A tryptophan set in a long loop is the landmark of this site on bacterial ammonia monooxygenase, the target for a 71-residue minibinder. Every structure and every change in binding described here comes from computation, not measurement.

Target sequence: MSQVSPILRRGTTGYFHWCPACDVMHQLPDGWLFNADVNKPTFSPSFKHGGKRVEIVDGKWTGEWVRDANGAPVDGTCHYVITAGMIHFCNDSWHGRFDVVPMPPIPSHISDFI

Starting binder: QFYSYSIRYTDDDGFSAFVFFPFFDDGTLTVTIVFAGSDREIIRTFNADEFDKAMKWAKAQIERVRRLRRQ

Modelled complex:
């Protein structure tokens, strides 16, 4: 797996990018339409990640879901479109964003882009 | 329709892992685990109806790698 641009890392089955809303990497699996531009990528159609928030204690995944007072898993959906190197957040995401932002550089402590 | 989970696992010793659970149209789930500062991927394919099994397996792999790096 290798960094192919400041904003994209290539793995065996797709690309990875940093999500500034979720503070994690998201996978962009092969099989989407892709303009082959690793610097200003366009993928079609949209991506939808999560669905349930995972429980993190002291930075570690417990193997459980975050649950509300009724015991139901809390929403963790992140939904967006990537067009010309921009993330277009859809308003049905857990974080409530609906803005358009540049895809950020993947943090250096997570990737090697040499 | 694409549907996936992204999970971050971090500890205070600088260990960090990410796991991805992409569901594909052919009814498969190809779990990928990656680690900060590494080109290594741990990959295993499950059936889409085995998501709970896949989550348990992925957590065990992350914990195993974390323990080995502490040796």
């Amino acid at each position: 797996m290798s960094q192919v641009s400041p904003i994209l890392r290539r793995g065996t089955t797709g690309y990875f990018h940093w999500c500034p809303a979720c503070d994690v990497m998201h996978q962009l699996p092969d099989g989407w339409l892709f303009n082959a531009d690793v610097n200003k990528p366009t993928f079609s159609p949209s991506f939808k990640h999560g669905g349930k928030r995972v429980e993190i204690v002291d930075g570690k995944w417990t193997g459980e879901w975050v649950r509300d007072a009724n015991g139901a898993p809390v929403d963790g959906t992140c939904h967006y479109v990537i067009t010309a190197g921009m993330i277009h957040f859809c308003n049905d995401s857990w974080h409530g964003r609906f803005d358009v932002v540049p895809m950020p550089p993947i943090p250096s402590h997570i990737s090697d882009f040499i | 329709q694409f549907y996936s989970y992204s999970i971050r696992y971090t500890d205070d010793d600088g260990f960090s892992a990410f796991v991805f659970f992409p569901f594909f149209d052919d009814g498969t789930l190809t779990v990928t685990i990656v680690f900060a500062g590494s080109d290594r991927e741990i990959i295993r394919t499950f059936n889409a109806d085995e998501f709970d099994k896949a989550m348990k397996w992925a957590k065990a792999q992350i914990e195993r790698v974390r323990r080995l790096r502490r040796q």

That tryptophan is the target's Trp61, and the binder meets it with its first strand and its helix. The binder's second strand lays two phenylalanines around target Met25, while the loop after its third strand reaches target Met1 and Thr12. Each step mutates the incumbent, the best design so far, and mutations carry forward only when they improve on it.

The first step changes tyrosine 5 to leucine, serine 6 to threonine and arginine 8 to histidine, and there is reason to expect weaker binding. All three lie on the first strand. The leucine gives up target Lys52, the threonine loses a hydrogen bond to the backbone of target Met25, and the shorter histidine loses both a salt bridge and a hydrogen bond to target Asp23. Any of these could contribute, and the starting design stays.

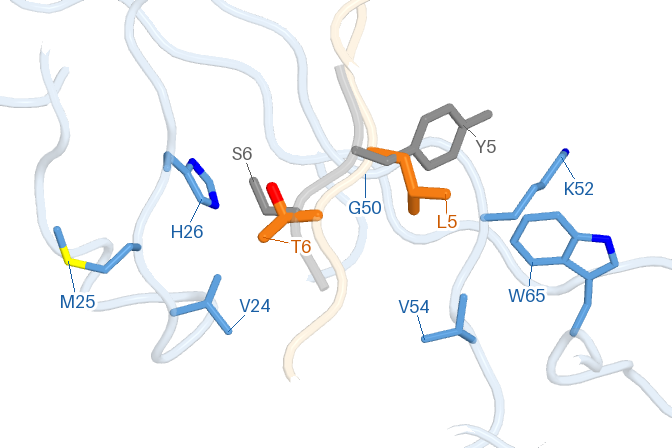
Tyrosine 5 to leucine and serine 6 to threonine, with old side chains gray, new ones orange, and target residues including Met25, Lys52 and Trp65 blue. Only one of the repeated predictions is pictured each time, with dashes for its possible hydrogen bonds; the description keeps to bonds found in a majority of the models.

After mutating phenylalanine 21 to tyrosine, alanine 36 to glycine and arginine 40 to lysine, predicted binding is weaker. In the loop, the glycine trades packing against target Ile110 for a backbone hydrogen bond with target Phe113. The other two positions had little contact to lose. Farther away, binder Arg8 lets go of target Asp23 and Val24, so the cost may be partly indirect.

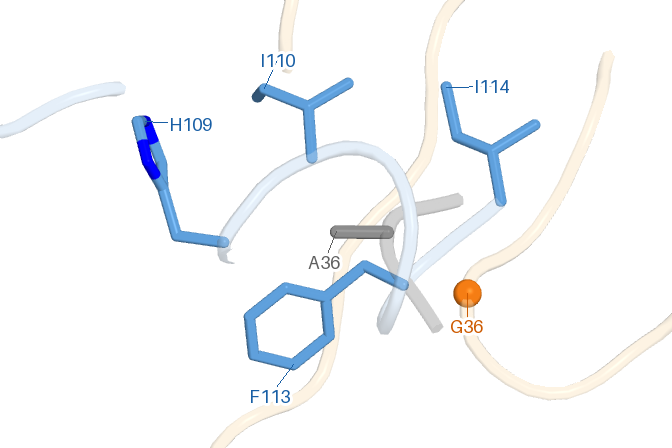
Alanine 36 to glycine, beside target Ile110 and Phe113.

Here's the takeaway for glutamate 41 to lysine with phenylalanine 51 to leucine: modelled binding deteriorates sharply, with no reliable placement on the target. The loop glutamate had hydrogen-bonded to both the side chain and backbone of target Thr12, and the helix phenylalanine had rested on target Trp65. Lysine cannot accept hydrogen bonds as a carboxylate does, which is one plausible cause.

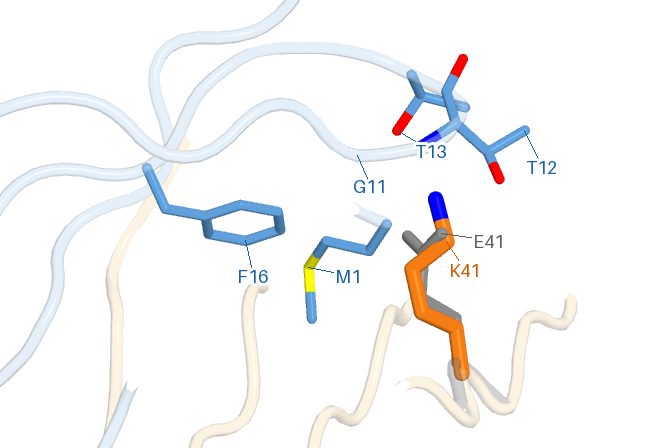
Glutamate 41 to lysine, laid onto the incumbent's pose near target Met1, Gly11 and Thr12.

Changing valine 34 to isoleucine, arginine 40 to methionine and methionine 55 to tyrosine produces predicted binding about equivalent to the incumbent's. On the third strand, the larger isoleucine adds target Phe16 and Met25 to its contacts. On the helix, the tyrosine loses methionine's hold on target Trp61 and Trp65, while position 40 stays marginal. Gains and losses may cancel, and nothing is kept.

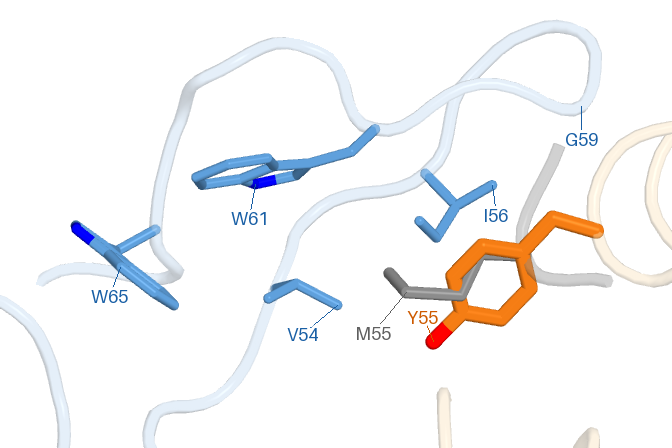
Methionine 55 to tyrosine, with target Val54, Trp61 and Trp65.

Tyrosine 5 to leucine, now paired with valine 34 to phenylalanine, seems to help binding in the predictions. The leucine sits against target Val54 and Trp65, leaving Gly50 and Lys52. Where valine reached only target Met1, the phenylalanine also reaches Arg9, Phe16 and Met25, suggesting a largely nonpolar patch with room for a ring. Binder Arg8 loses its salt bridge, yet the pair becomes part of the new incumbent.

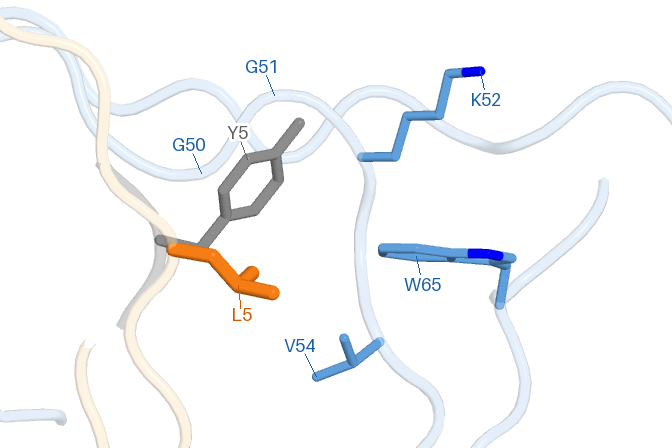
Tyrosine 5 to leucine, among target Lys52, Val54 and Trp65.

With serine 4 to glycine and proline 22 to alanine, there is reason to expect much weaker binding. The glycine still pairs with the target's backbone, and the alanine mostly slips off target Gln27, where proline had packed. A few contacts elsewhere disappear too, but these hardly explain so large a drop. Both mutations make the backbone more flexible, which might unsettle the binder's sheet.

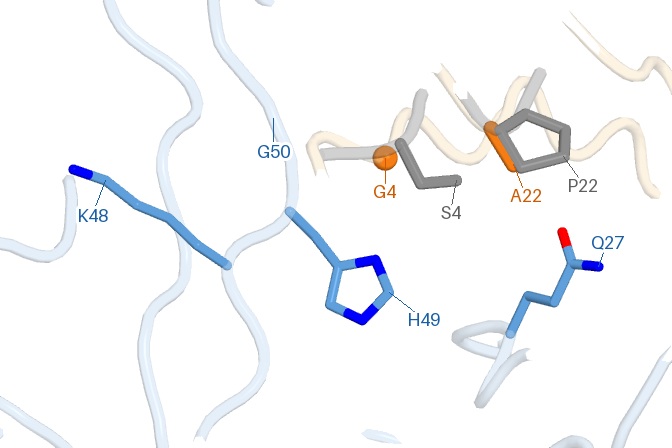
Serine 4 to glycine and proline 22 to alanine, near target Gln27, Lys48 and Gly50.

Binding after tyrosine 9 to glutamate and phenylalanine 24 to methionine is predicted to be stronger. The glutamate keeps the first strand's packing against target Lys60 and Trp61 and adds a hydrogen bond to the Trp61 backbone, as does binder Lys59. A negative charge may also suit the neighboring lysines. The methionine simply takes over the loop's contact with target Pro29. Both mutations carry forward.

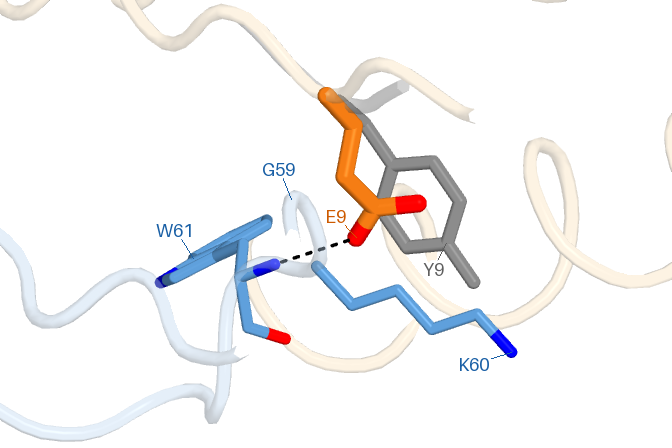
Tyrosine 9 to glutamate, alongside target Gly59, Lys60 and Trp61.

The takeaway for serine 6 to threonine with phenylalanine 34 to leucine is that computed binding deteriorates. Serine had hydrogen-bonded to target His26 and the Met25 backbone, whereas the branched threonine only leans on Val24. The leucine retains target Met1 and Phe16 but falls short of Arg9 and Met25. Either the missing polar bonds or the smaller nonpolar surface could be responsible.

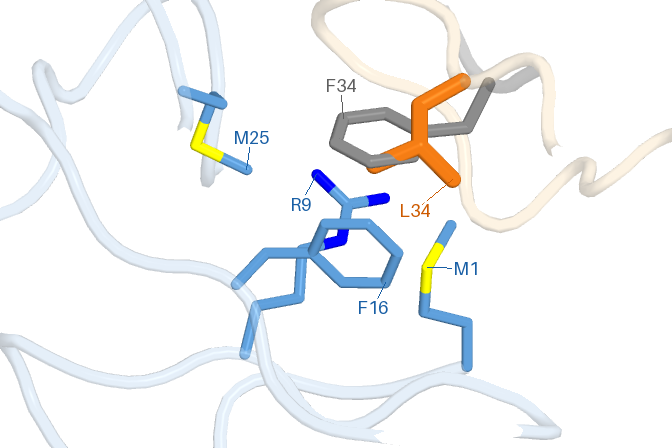
Phenylalanine 34 to leucine, with target Met1, Arg9, Phe16 and Met25.

Mutating arginine 8 to lysine, proline 22 to alanine and methionine 55 to leucine produces looser predicted binding than the incumbent's. Lysine preserves the charge but loses arginine's packing on target Trp18 and Val24 and its hydrogen bond to the Asp23 backbone, hinting that shape and reach matter here. The alanine again only grazes target Gln27, and the leucine keeps target Trp61 but loses Gly63.

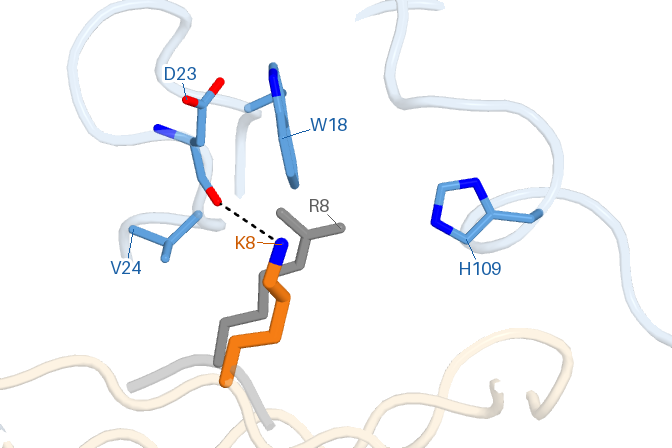
Arginine 8 to lysine, near target Trp18, Asp23 and Val24.

The combination of phenylalanine 2 to proline, tyrosine 3 to asparagine and serine 38 to tyrosine seems to help modelled binding. In its loop, the new tyrosine keeps the backbone hydrogen bond to target Arg9 and adds packing against target Ile114. Position 3 stays peripheral, while the proline surrenders phenylalanine's contacts with target Pro29, Trp32 and His49, which are apparently dispensable. All three join the incumbent.

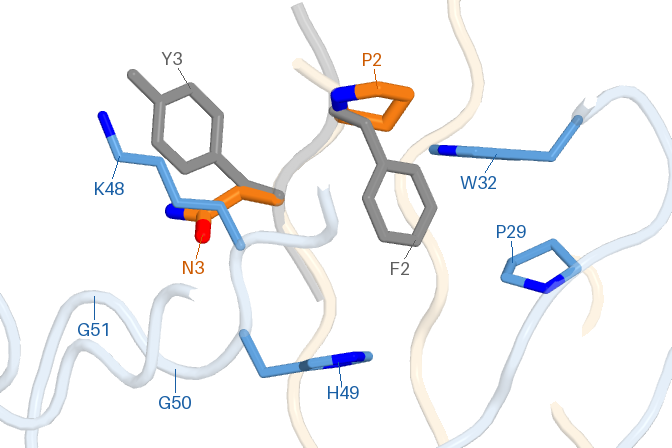
Phenylalanine 2 to proline and tyrosine 3 to asparagine, with target Pro29, Trp32, Lys48 and His49.

There is reason to expect that isoleucine 7 to glutamine with methionine 55 to phenylalanine makes binding far weaker. No trustworthy bound structure emerges. Both original side chains had pressed on target Trp61, with the isoleucine also touching target Val54. A polar amide may be a poor partner for that greasy surface, and a rigid ring may not fit where flexible methionine did.

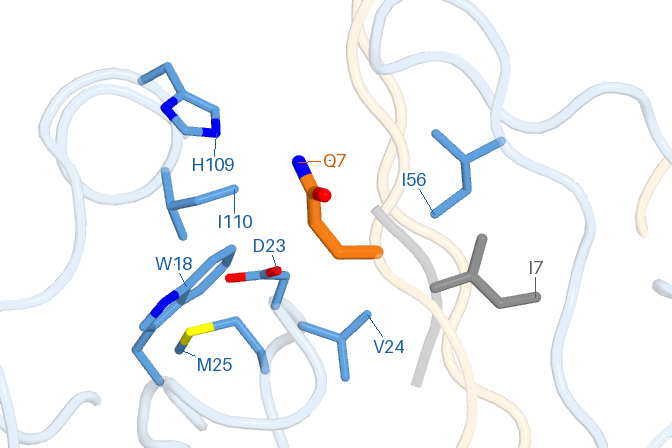
Isoleucine 7 to glutamine, drawn with target Trp18, Val24, Met25 and Ile56.

After serine 4 to tryptophan and phenylalanine 20 to valine, expected binding is much weaker, and the binder's position becomes uncertain. The serine had paired backbone to backbone with target Lys48 and Gly50, where tryptophan could be too bulky. The phenylalanine had spanned target Phe16, Met25, His26 and Gln27 from the second strand, more surface than valine is likely to cover.

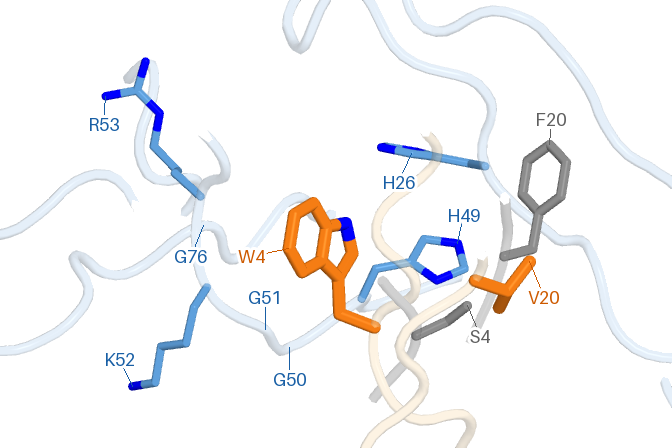
Serine 4 to tryptophan and phenylalanine 20 to valine, drawn with target His26, His49 and Gly50.

Here's the takeaway for serine 4 to glycine, threonine 10 to arginine and phenylalanine 18 to tyrosine: predicted binding deteriorates. The glycine loses its backbone bond to target Lys48, while position 10 keeps its own to target Gly59. The tyrosine hydrogen-bonds to the backbone of target Met25 and exchanges Trp18 for Phe113. Binder Arg8 also leaves target Asp23 and Val24 for His109, so the new bonds may come at the expense of better ones.

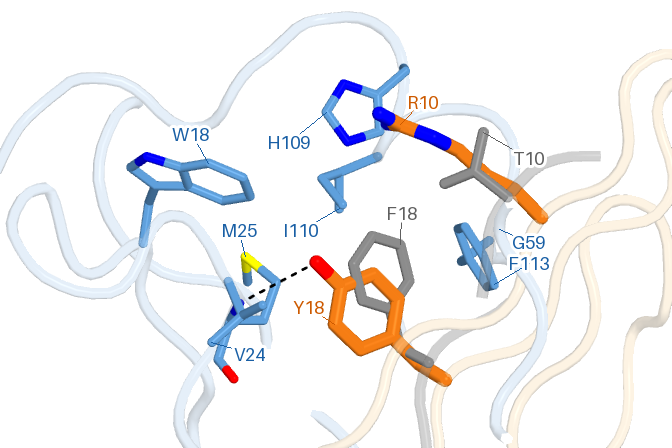
Phenylalanine 18 to tyrosine and threonine 10 to arginine, with target Trp18, Met25, Gly59 and Phe113.

Compared with the incumbent, serine 6 to phenylalanine plus valine 19 to threonine produces far looser computed binding, without a dependable pose. The serine had hydrogen-bonded to the backbone of target Met25, and a phenyl ring removes that hydroxyl while demanding much more room. The valine had no lasting target contact, though replacing it could affect the binder's own fold.

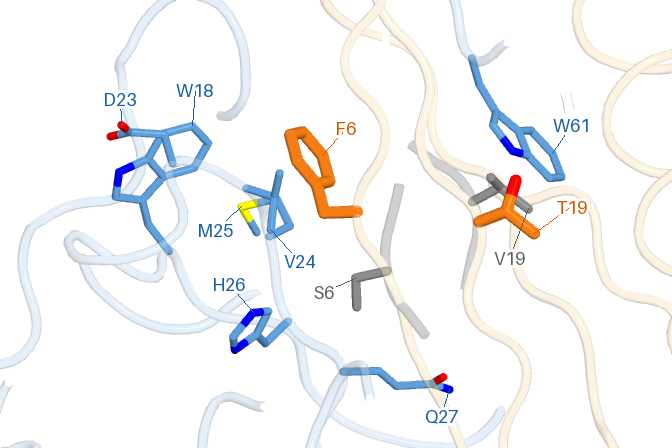
Serine 6 to phenylalanine and valine 19 to threonine, laid onto the incumbent's pose near target Val24, Met25 and His26.

Glutamine 1 to methionine with phenylalanine 20 to tyrosine seems to hurt predicted binding badly, leaving no convincing model of the complex. The glutamine had touched target Lys48 from the tip of the chain. Tyrosine adds just a hydroxyl, but burying one against target Phe16 and Met25 without a partner could be costly. This step cannot separate the two effects.

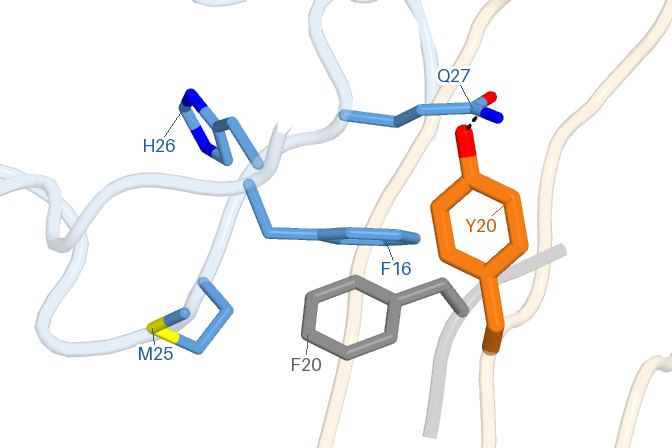
Phenylalanine 20 to tyrosine, with target Phe16, Met25, His26 and Gln27.

For arginine 40 to lysine and glutamate 41 to leucine, there is reason to expect much weaker binding, and the binder cannot be placed with confidence. The arginine had only brushed target Met1, so suspicion falls on losing the glutamate. Like the lysine tried there earlier, leucine cannot accept hydrogen bonds from target Thr12.

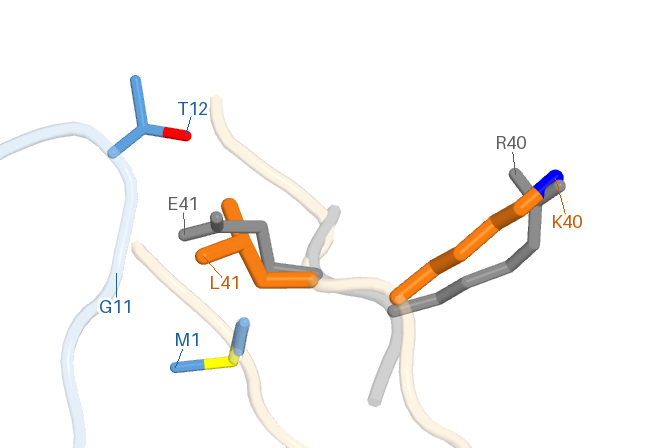
Glutamate 41 to leucine and arginine 40 to lysine, laid onto the incumbent's pose beside target Met1, Gly11 and Thr12.

Binding after arginine 8 to alanine and phenylalanine 34 to histidine is computed to be far weaker. Alanine lacks the reach to pack firmly on target Val24 or bond to the Asp23 backbone. Histidine, smaller and more polar than phenylalanine, keeps target Met1 and Phe16 but drops Arg9 and Met25, as leucine did. New contacts elsewhere apparently do not compensate.

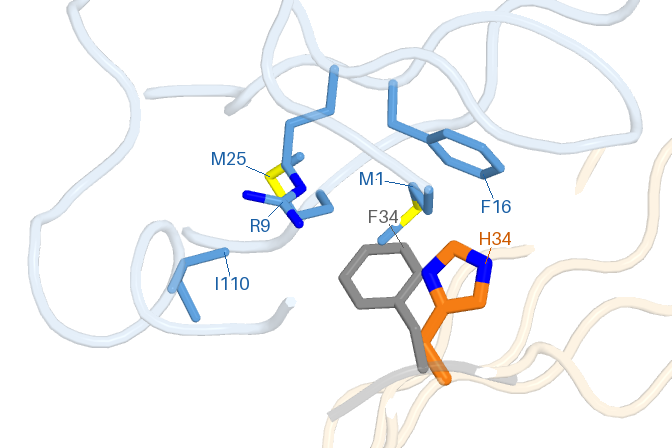
Phenylalanine 34 to histidine, among target Met1, Arg9, Phe16 and Met25.

The takeaway for serine 4 to threonine, methionine 24 to phenylalanine and methionine 55 to leucine is that modelled binding deteriorates. The threonine gains packing on target His49 but loses the backbone bond to Lys48, perhaps fraying the strand pairing. The restored phenylalanine still meets target Pro29, and the leucine once more holds target Trp61 without reaching Gly63.

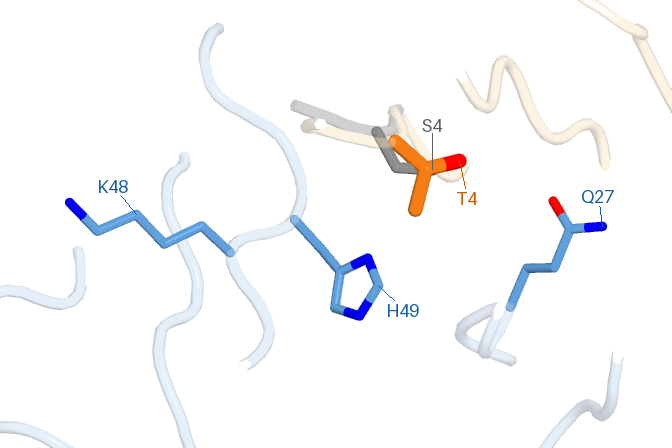
Serine 4 to threonine, near target Gln27, Lys48 and His49.

The best design overall is the incumbent from step ten, with a confidently modelled interface and predicted binding far better than the start's. It carries Leu5 and Phe34 from step five, Glu9 and Met24 from step seven, and Pro2, Asn3 and Tyr38 from step ten.

Final binder: QPNSLSIRETDDDGFSAFVFFPFMDDGTLTVTIFFAGYDREIIRTFNADEFDKAMKWAKAQIERVRRLRRQ

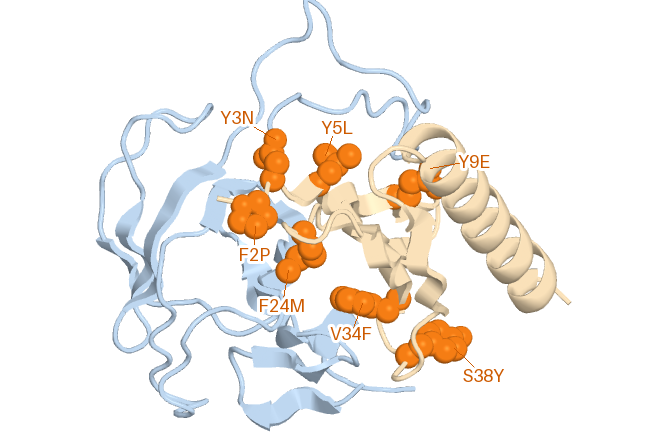
The final complex, with the target pale blue, the binder pale orange and side chains that differ from the start as orange spheres.

So what does this target want? The mutations always came in groups, so preferences at single positions are inferences. Along the binder's first strand, the predictions favor backbone pairing at positions 4 and 10, small serines at 4 and 6, and arginine at 8, seemingly more for its reach and hydrogen bonding than for a salt bridge. Around target Trp61 and Trp65, they favor nonpolar Leu5, Ile7 and Met55 on the binder, with Glu9 bonding to the target loop's backbone.

Around target Met25, the predictions favor phenylalanines at binder positions 18, 20 and 34, with Pro22 against target Gln27. In the loop after the third strand, they favor Tyr38 against target Ile114 and a hydrogen-bond acceptor, Glu41, facing target Thr12. They argue against glycine at binder position 4, branching or bulk at 4 and 6, shorter side chains at 8, smaller or more polar replacements for the three phenylalanines, and giving up the carboxylate at 41.